# Side-chain swaps in a nanobody designed against a DUF1476 protein

The target was a bacterial DUF1476 domain-containing protein.

Target sequence: MSSMRDRQEGFEKKYAMDEETKFKAMARRNKLLGLWAAEKLGKSGADADAYAKEVVRADFEEAGDEDVFRKVRGDFDAAGVAQTDIQIRGAMAELLITAVEQIKTS

Starting nanobody, numbered sequentially along the chain: EVQLVESGGGLVQPGGSLTLSCAASGFTFSVAKMAWYRQAPGKKRELVAGVLPDGLPVYMDSVKGRFTISRDNAKNSVYLQMNSLRAEDTAVYYCAAIIYRRGVVRYWGQGTLVTVSS

The two are predicted to dock like this:
């Protein structure tokens, strides 16, 4: 918890990065979100990868975070996965931090 | 100014192949999401394939296994290799760039016509 908070605080201070880098991170975040959601749906291996690509595809069809949220929300509702809206949006926020770190560091 | 210039469209027989190219300028290509859309007569424009900045491709179901999207960040170009073409692939194909400029903005090329016909 404190290590994650320290990384989040460092990210927030450095979040003055240009908007283009943030947009690239958001695109990477959507793949990470798809993998996170695939795990909750009980998918693994190639099935998890295929699901993650479906989440990424949703963002191409309409712009904005709401499209990827609605995709994941709808799939969770259909499968009976007990993740709340707050939990999904929290994962989106946390995974954006992870995506920025992956772009900036390796 | 953002410019997307498509090329490679034409007439091809069913089962044939065609490669579409899109040369891009006026934005930072390496951070953009790039895509091909198509519009058949009387139909709405639909996503065919997209590719993330890191090269991850996505496809509509009807083209999976037949079409391959790729990008060359050094040449600011995106490609669509179309194999095993069918009559229902007949459409105007549009290159699109999805970028951030005070919000998410989608830019379109002029389109290139692909006709699949005997």

All structures and binding outcomes were computed predictions rather than measurements.

## 1. Mutant A35W/P53Y/P57E

Taken together, A35W/P53Y/P57E appeared to disfavor predicted binding strongly relative to the starting design, which remained the current lead. In CDR2, Y53 gained a hydrogen bond to the backbone of target K24, while E57 stayed peripheral. In CDR1, A35 had rested against target F60, but W35 met target R57 instead, suggesting that tryptophan was too bulky to sit beside F60.

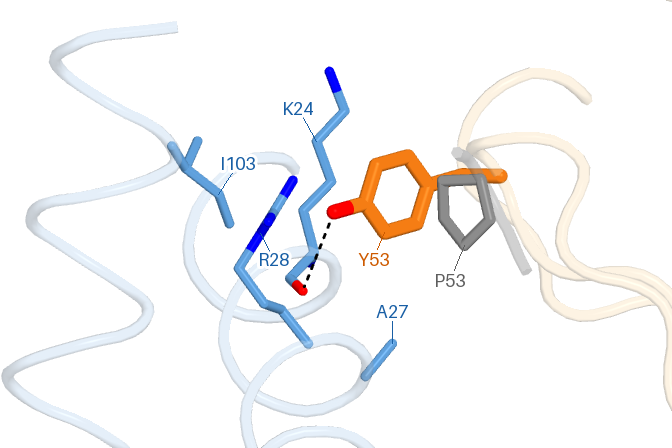
P53Y with target K24, A27, R28 and I103, showing the old side chain in gray, the new in orange and target residues in blue. Here and below, any dashes link polar atoms that lie close in one sampled model; only those that persist from model to model count as bonds in the text.

## 2. Mutant T28R/D54E/I98Q

The T28R/D54E/I98Q variant showed improved predicted binding and became the current lead. In CDR1, T28 had hydrogen-bonded to target E20; the longer, positive arginine formed salt bridges with target D18 and E20 and a hydrogen bond to T21. This may have outweighed two lost contacts: binder position 54 no longer paired with target R28, and position 98 in CDR3 only grazed target F60.

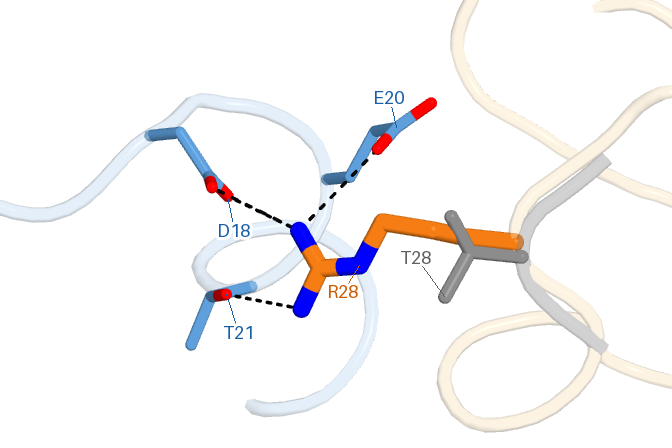
T28R with target D18, E20 and T21.

## 3. Mutant A35F/G50V/P57W

Modeling suggested that, upon A35F/G50V/P57W, the binder lost much of its affinity, and the swaps were dropped. The complex could not be modeled reliably, leaving no new contacts to interpret. Binder A35 and G50 had both lain near target F60, so enlarging them may have crowded its ring.

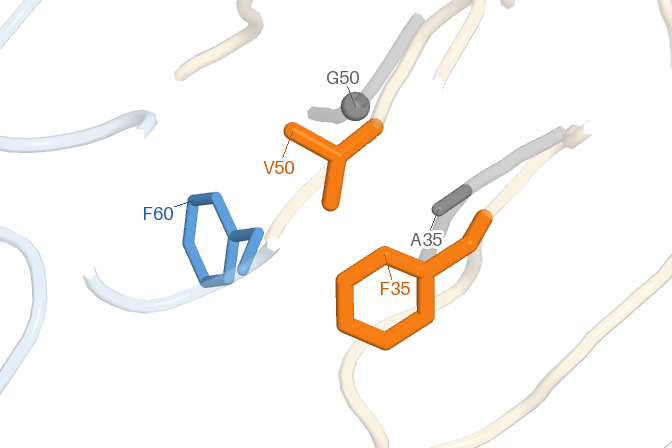
A35F/G50V with target F60.

## 4. Mutant R28Q/I99W/V104W

The binder was altered by R28Q/I99W/V104W. Its predicted grip was greatly loosened, and the current lead stood. Both CDR3 tryptophans lay against target F23, and W104 extended to target M26 and G64, but neutral Q28 gave up the salt bridges to target D18 and E20. The lost charge, the added bulk or both could have been responsible.

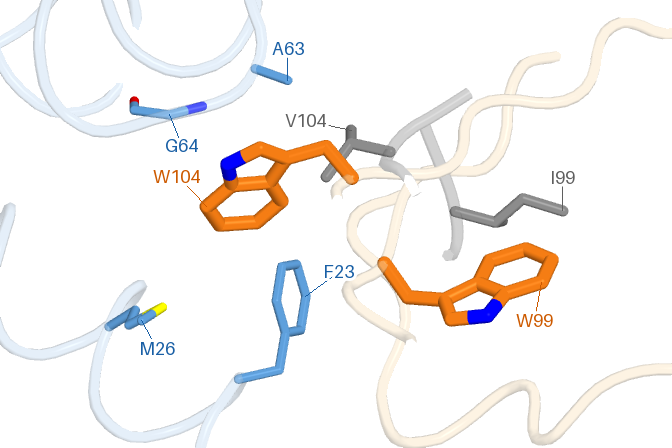
I99W/V104W with target F23, M26, A63 and G64.

## 5. Mutant L52T/L56Y/Q98S/I99T

As a set, L52T/L56Y/Q98S/I99T appeared to favor binding in the model, and all four swaps were carried forward. In CDR2, the smaller T52 kept target A27 and F60 but released V56. Y56 added target K53 to its contacts with K31 and V56, plausibly because an aromatic ring suits the hydrocarbon stems of lysines. Nearby, binder E54 gained a salt bridge to target R28. S98 and T99 only brushed target F23, and no single swap could be credited.

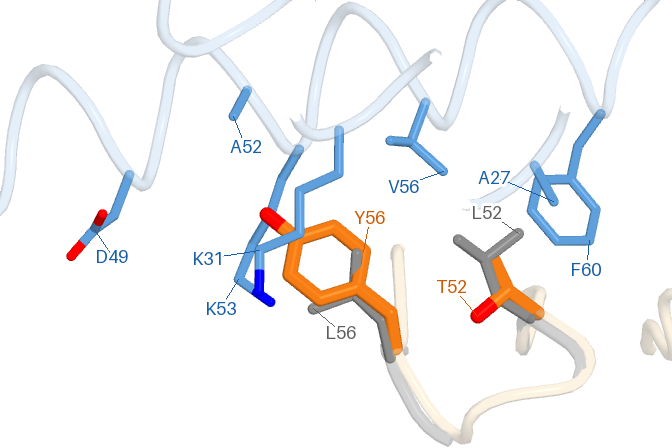
L52T/L56Y with target A27, K31, D49, A52, K53, V56 and F60.

## 6. Mutant R28T/Y100D

The R28T/Y100D variant showed reduced predicted binding and was set aside. T28 lost the salt bridges to target D18 and E20. In CDR3, Y100 had covered target E19 and F23, whereas D100 scarcely reached F23. A short, negative side chain probably suited neither the aromatic neighbor nor the acidic one.

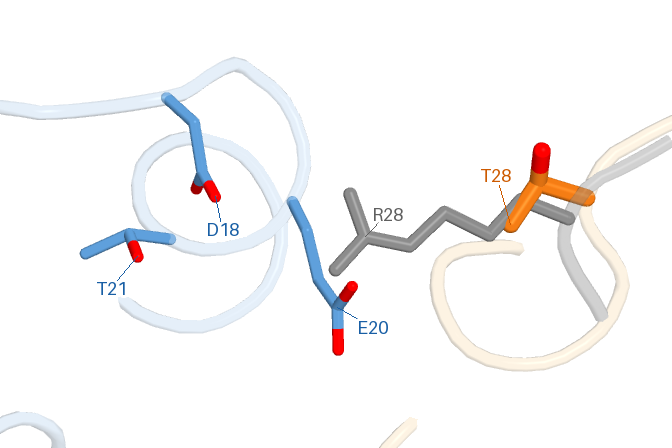
R28T with target D18, E20 and T21.

## 7. Mutant T52L/Y56L/T99I

Modeling suggested that the reversions T52L/Y56L/T99I cost the binder affinity, so the current lead was kept. L52 regained target V56, L56 touched the same residues as tyrosine had, and I99 stayed marginal. These side-chain contacts did not explain the decline, although binder P57 lost its backbone hydrogen bond to target K53.

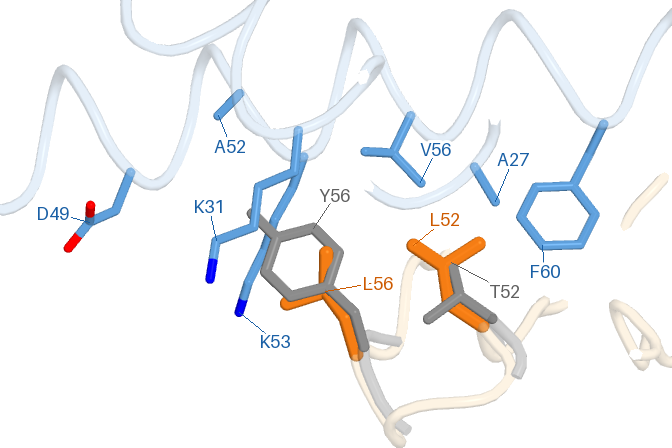
T52L/Y56L with target A27, K31, K53, V56 and F60 among the residues drawn.

## 8. Mutant R28S/T52N/E54Q

The binder received R28S/T52N/E54Q. Its modeled hold became far weaker, and the mutant was discarded. S28 lost the salt bridges to target D18 and E20, and the more polar N52 largely withdrew from target A27 and F60. Q54 still touched target R28 but lacked the charge to pair with it. Losing electrostatic and packing contacts together probably explained the size of the decline.

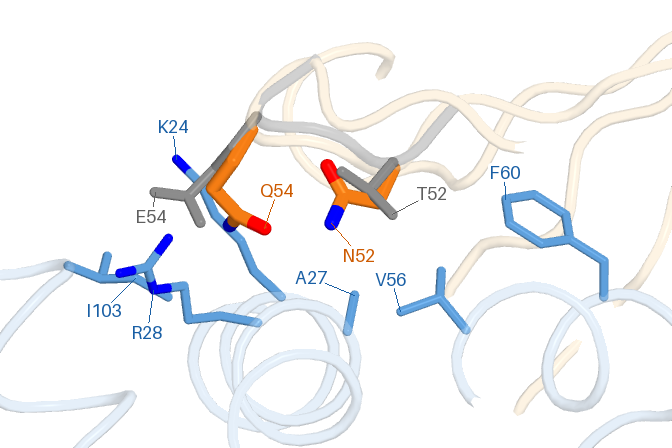
T52N/E54Q with target K24, A27, R28, V56, F60 and I103.

## 9. Mutant Y59W/T99V

Taken as a pair, Y59W/T99V appeared roughly binding-neutral in the prediction, and the current lead was unchanged. Binder position 59 in CDR2 bonded to target R57 through its backbone, which may explain why another aromatic residue served equally well. W59 added contact with target K53 to no evident benefit, and V99, like threonine, only skimmed target F23.

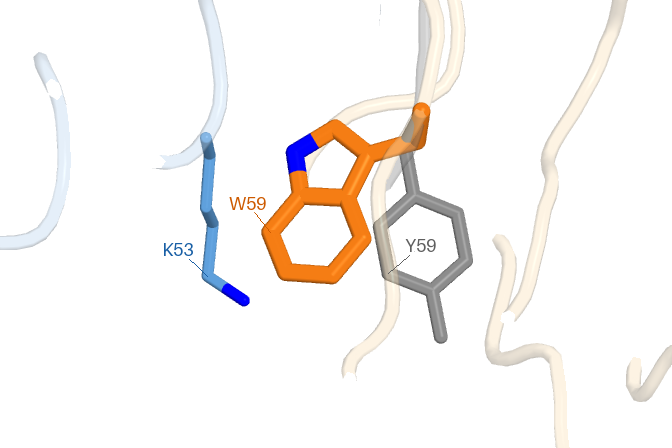
Y59W with target K53.

## 10. Mutant T52L/E54G/Y56L/P57T

The T52L/E54G/Y56L/P57T variant showed sharply reduced computed binding and was not retained. With no side chain, G54 lost both the contact with target K24 and the salt bridge to target R28. L56 let go of target K31, and T57 lacked proline's backbone bond to target K53. Although L52 regained target V56, CDR2 had shed several attachments and may also have become more flexible.

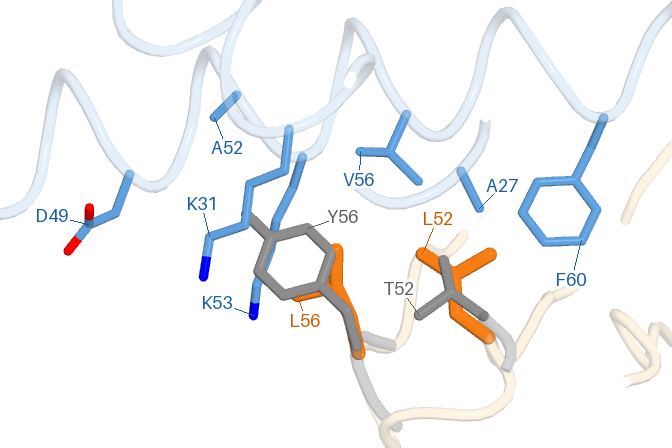
T52L/Y56L near target residues including A27, K31, K53, V56 and F60.

## 11. Mutant E54D/Y59F/T99V/Y100R

Modeling suggested that, upon E54D/Y59F/T99V/Y100R, the binder retained about the same affinity, leaving the current lead in place. Each swap seemed to preserve an existing role. D54 paired with target R28, F59 kept the backbone bond to target R57, and V99 remained peripheral. R100 was long enough to lie against target E19 and F23 as tyrosine had, and added a salt bridge to E19.

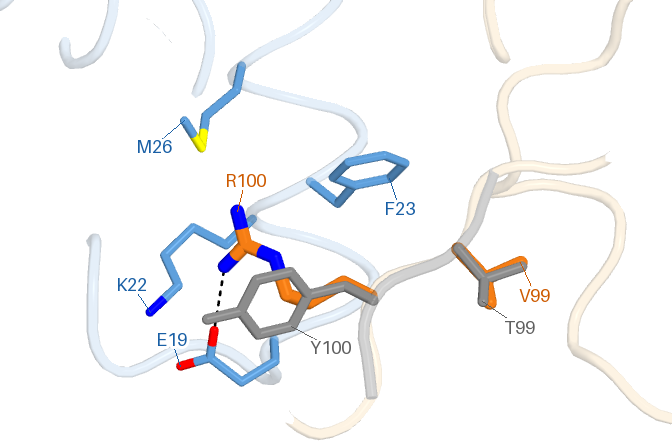
T99V/Y100R with target E19, K22, F23 and M26.

## 12. Mutant R28T/E54D/Y56L

The binder was altered by R28T/E54D/Y56L. Its predicted grip stayed much as it was, and the current lead was retained. T28 replaced arginine's salt bridges with a hydrogen bond to target E20, D54 still paired with target R28, and L56 covered target K31, K53 and V56. Neither binder R28 nor Y56 therefore seemed indispensable. Binder P57 again lost its bond to target K53, making that loss alone a doubtful explanation for mutant 7.

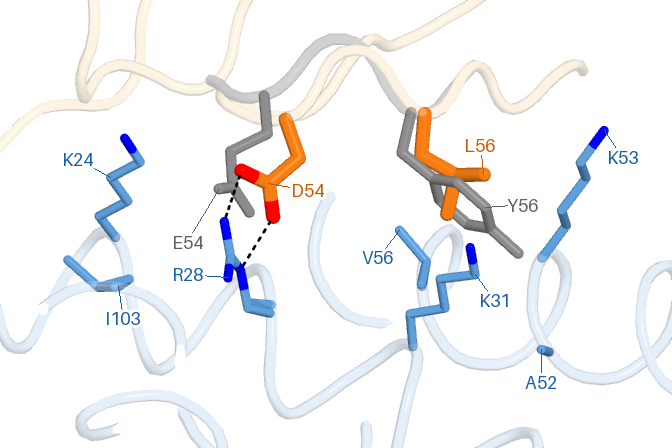
E54D/Y56L with target K24, R28, K31, A52, K53, V56 and I103.

## 13. Mutant R28T/Y56L/S98I/T99I

In combination, R28T/Y56L/S98I/T99I appeared to disfavor predicted binding and was rejected. I98 gained contact with target F60, L56 and I99 changed little, and T28 now hardly reached target E20. Because mutant 12 had tolerated R28T/Y56L, the CDR3 isoleucines were plausible causes, although that mutant had also carried E54D.

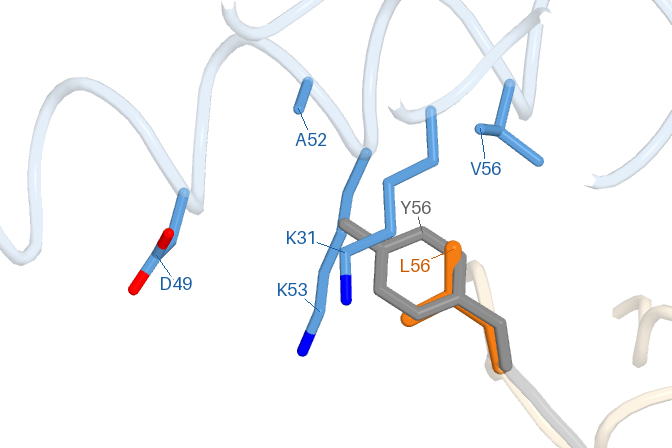
Y56L with target K31, D49, A52, K53 and V56.

## 14. Mutant V31A/P53Q

The V31A/P53Q variant showed improved binding in the model and became the current lead. In CDR1, A31 kept target E20 but gave up K24. In CDR2, where proline had simply rested on target K24, Q53 also contacted target F23 and hydrogen-bonded to its backbone. Glutamine's reach and amide group may have supplied the gain, though the swaps were not tested separately. The improvement came despite binder R28 losing its salt bridge to target D18.

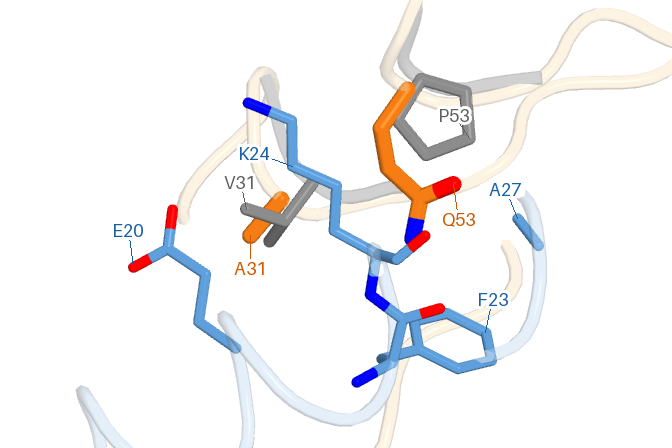
V31A/P53Q with target E20, F23, K24 and A27.

## 15. Mutant E54G/Y56L/S98I/R102S

Modeling indicated a large loss of affinity upon E54G/Y56L/S98I/R102S, and none of the swaps was kept. G54 again abandoned target K24 and R28, while S102 in CDR3 lost the backbone hydrogen bond that arginine had made to target E19. L56 kept tyrosine's partners and I98 reached target F60, but hydrophobic contact apparently could not replace the polar interactions.

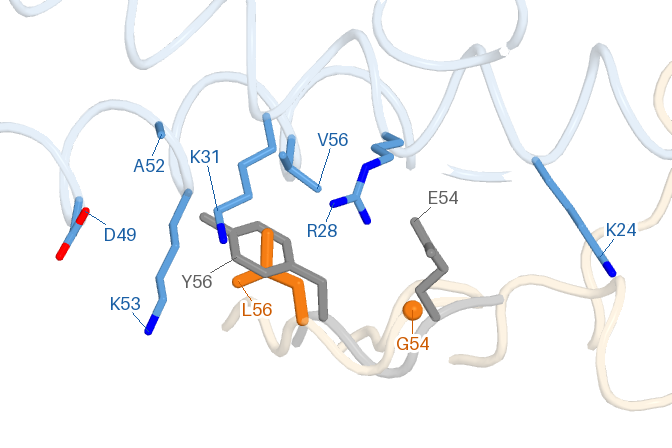
E54G/Y56L with target K24, R28, K31, D49, A52, K53 and V56.

## 16. Mutant R28G/M34L/V58L/Y59I

The binder was changed by R28G/M34L/V58L/Y59I. Its computed grip slackened greatly, and the current lead stood. V58 in CDR2 had touched target K53, V56, R57 and F60, whereas leucine kept only the last two. I59 lost the backbone bond to target R57, suggesting that altered branching had shifted this segment. G28 also forfeited the salt bridge to target E20, while L34 remained marginal.

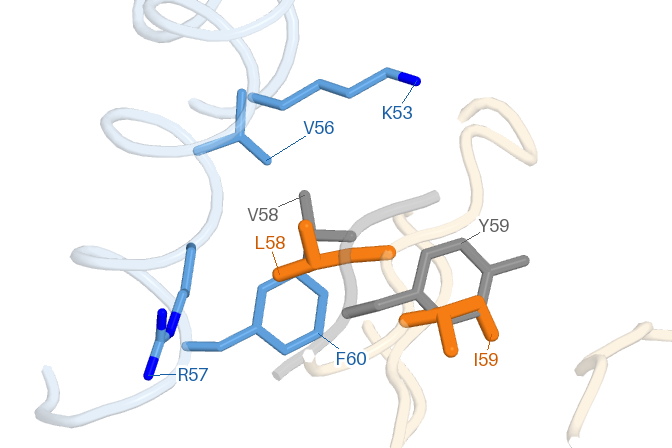
V58L/Y59I with target K53, V56, R57 and F60.

## 17. Mutant E54T/S98F/Y100A

Taken together, E54T/S98F/Y100A appeared to disfavor predicted binding strongly and was not adopted. T54 lost the salt bridge to target R28, and the short A100 kept target E19 and F23 but no longer reached K22 or M26. F98 met target F60, yet binder R106 lost its hydrogen bond to that residue's backbone, hinting that bulk at position 98 disturbed its surroundings.

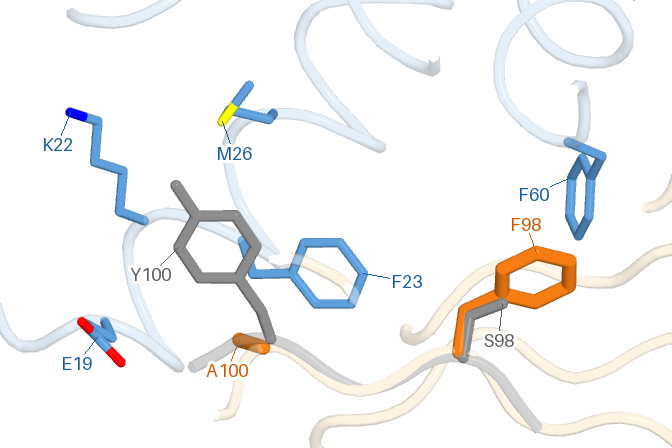
S98F/Y100A with target E19, K22, F23, M26 and F60.

## The resulting design and the target's preferences

The best design overall was mutant 14, which carried T28R/V31A/L52T/P53Q/D54E/L56Y/I98S/I99T. It was predicted to bind far better than the starting nanobody, and its interface was modeled with confidence.

Final sequence: EVQLVESGGGLVQPGGSLTLSCAASGFRFSAAKMAWYRQAPGKKRELVAGVTQEGYPVYMDSVKGRFTISRDNAKNSVYLQMNSLRAEDTAVYYCAASTYRRGVVRYWGQGTLVTVSS

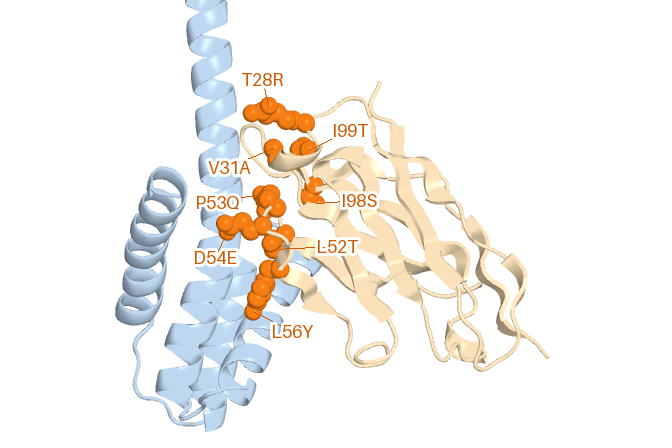
The whole final complex, with the target in pale blue, the binder in pale orange and side chains that differ from the start as orange spheres.

The modeled interface centered on target F60, surrounded by binder K33, A35, L47, T52 and V58, with Y37 and R106 bonding to its backbone. Binder K33 and D61, never varied, formed salt bridges to target D59 and R57, respectively. Because swaps always came in groups, preferences at individual positions remained inferences.

Around target F60, the predictions favored compact binder residues: A35, G50, T52, V58 and S98. In CDR2 they favored an acid at 54 facing target R28, glutamine at 53 (together with alanine at 31 in CDR1), tyrosine at 56 with leucine sometimes tolerated, proline at 57 and an aromatic residue at 59. Binder position 28 did best when it engaged target E20, through arginine or sometimes threonine, and position 100 when tyrosine or arginine spanned target E19 and F23. The predictions disfavored designs that added bulk around target F60, removed the negative charge at binder position 54, replaced P57 or put a short side chain at position 100.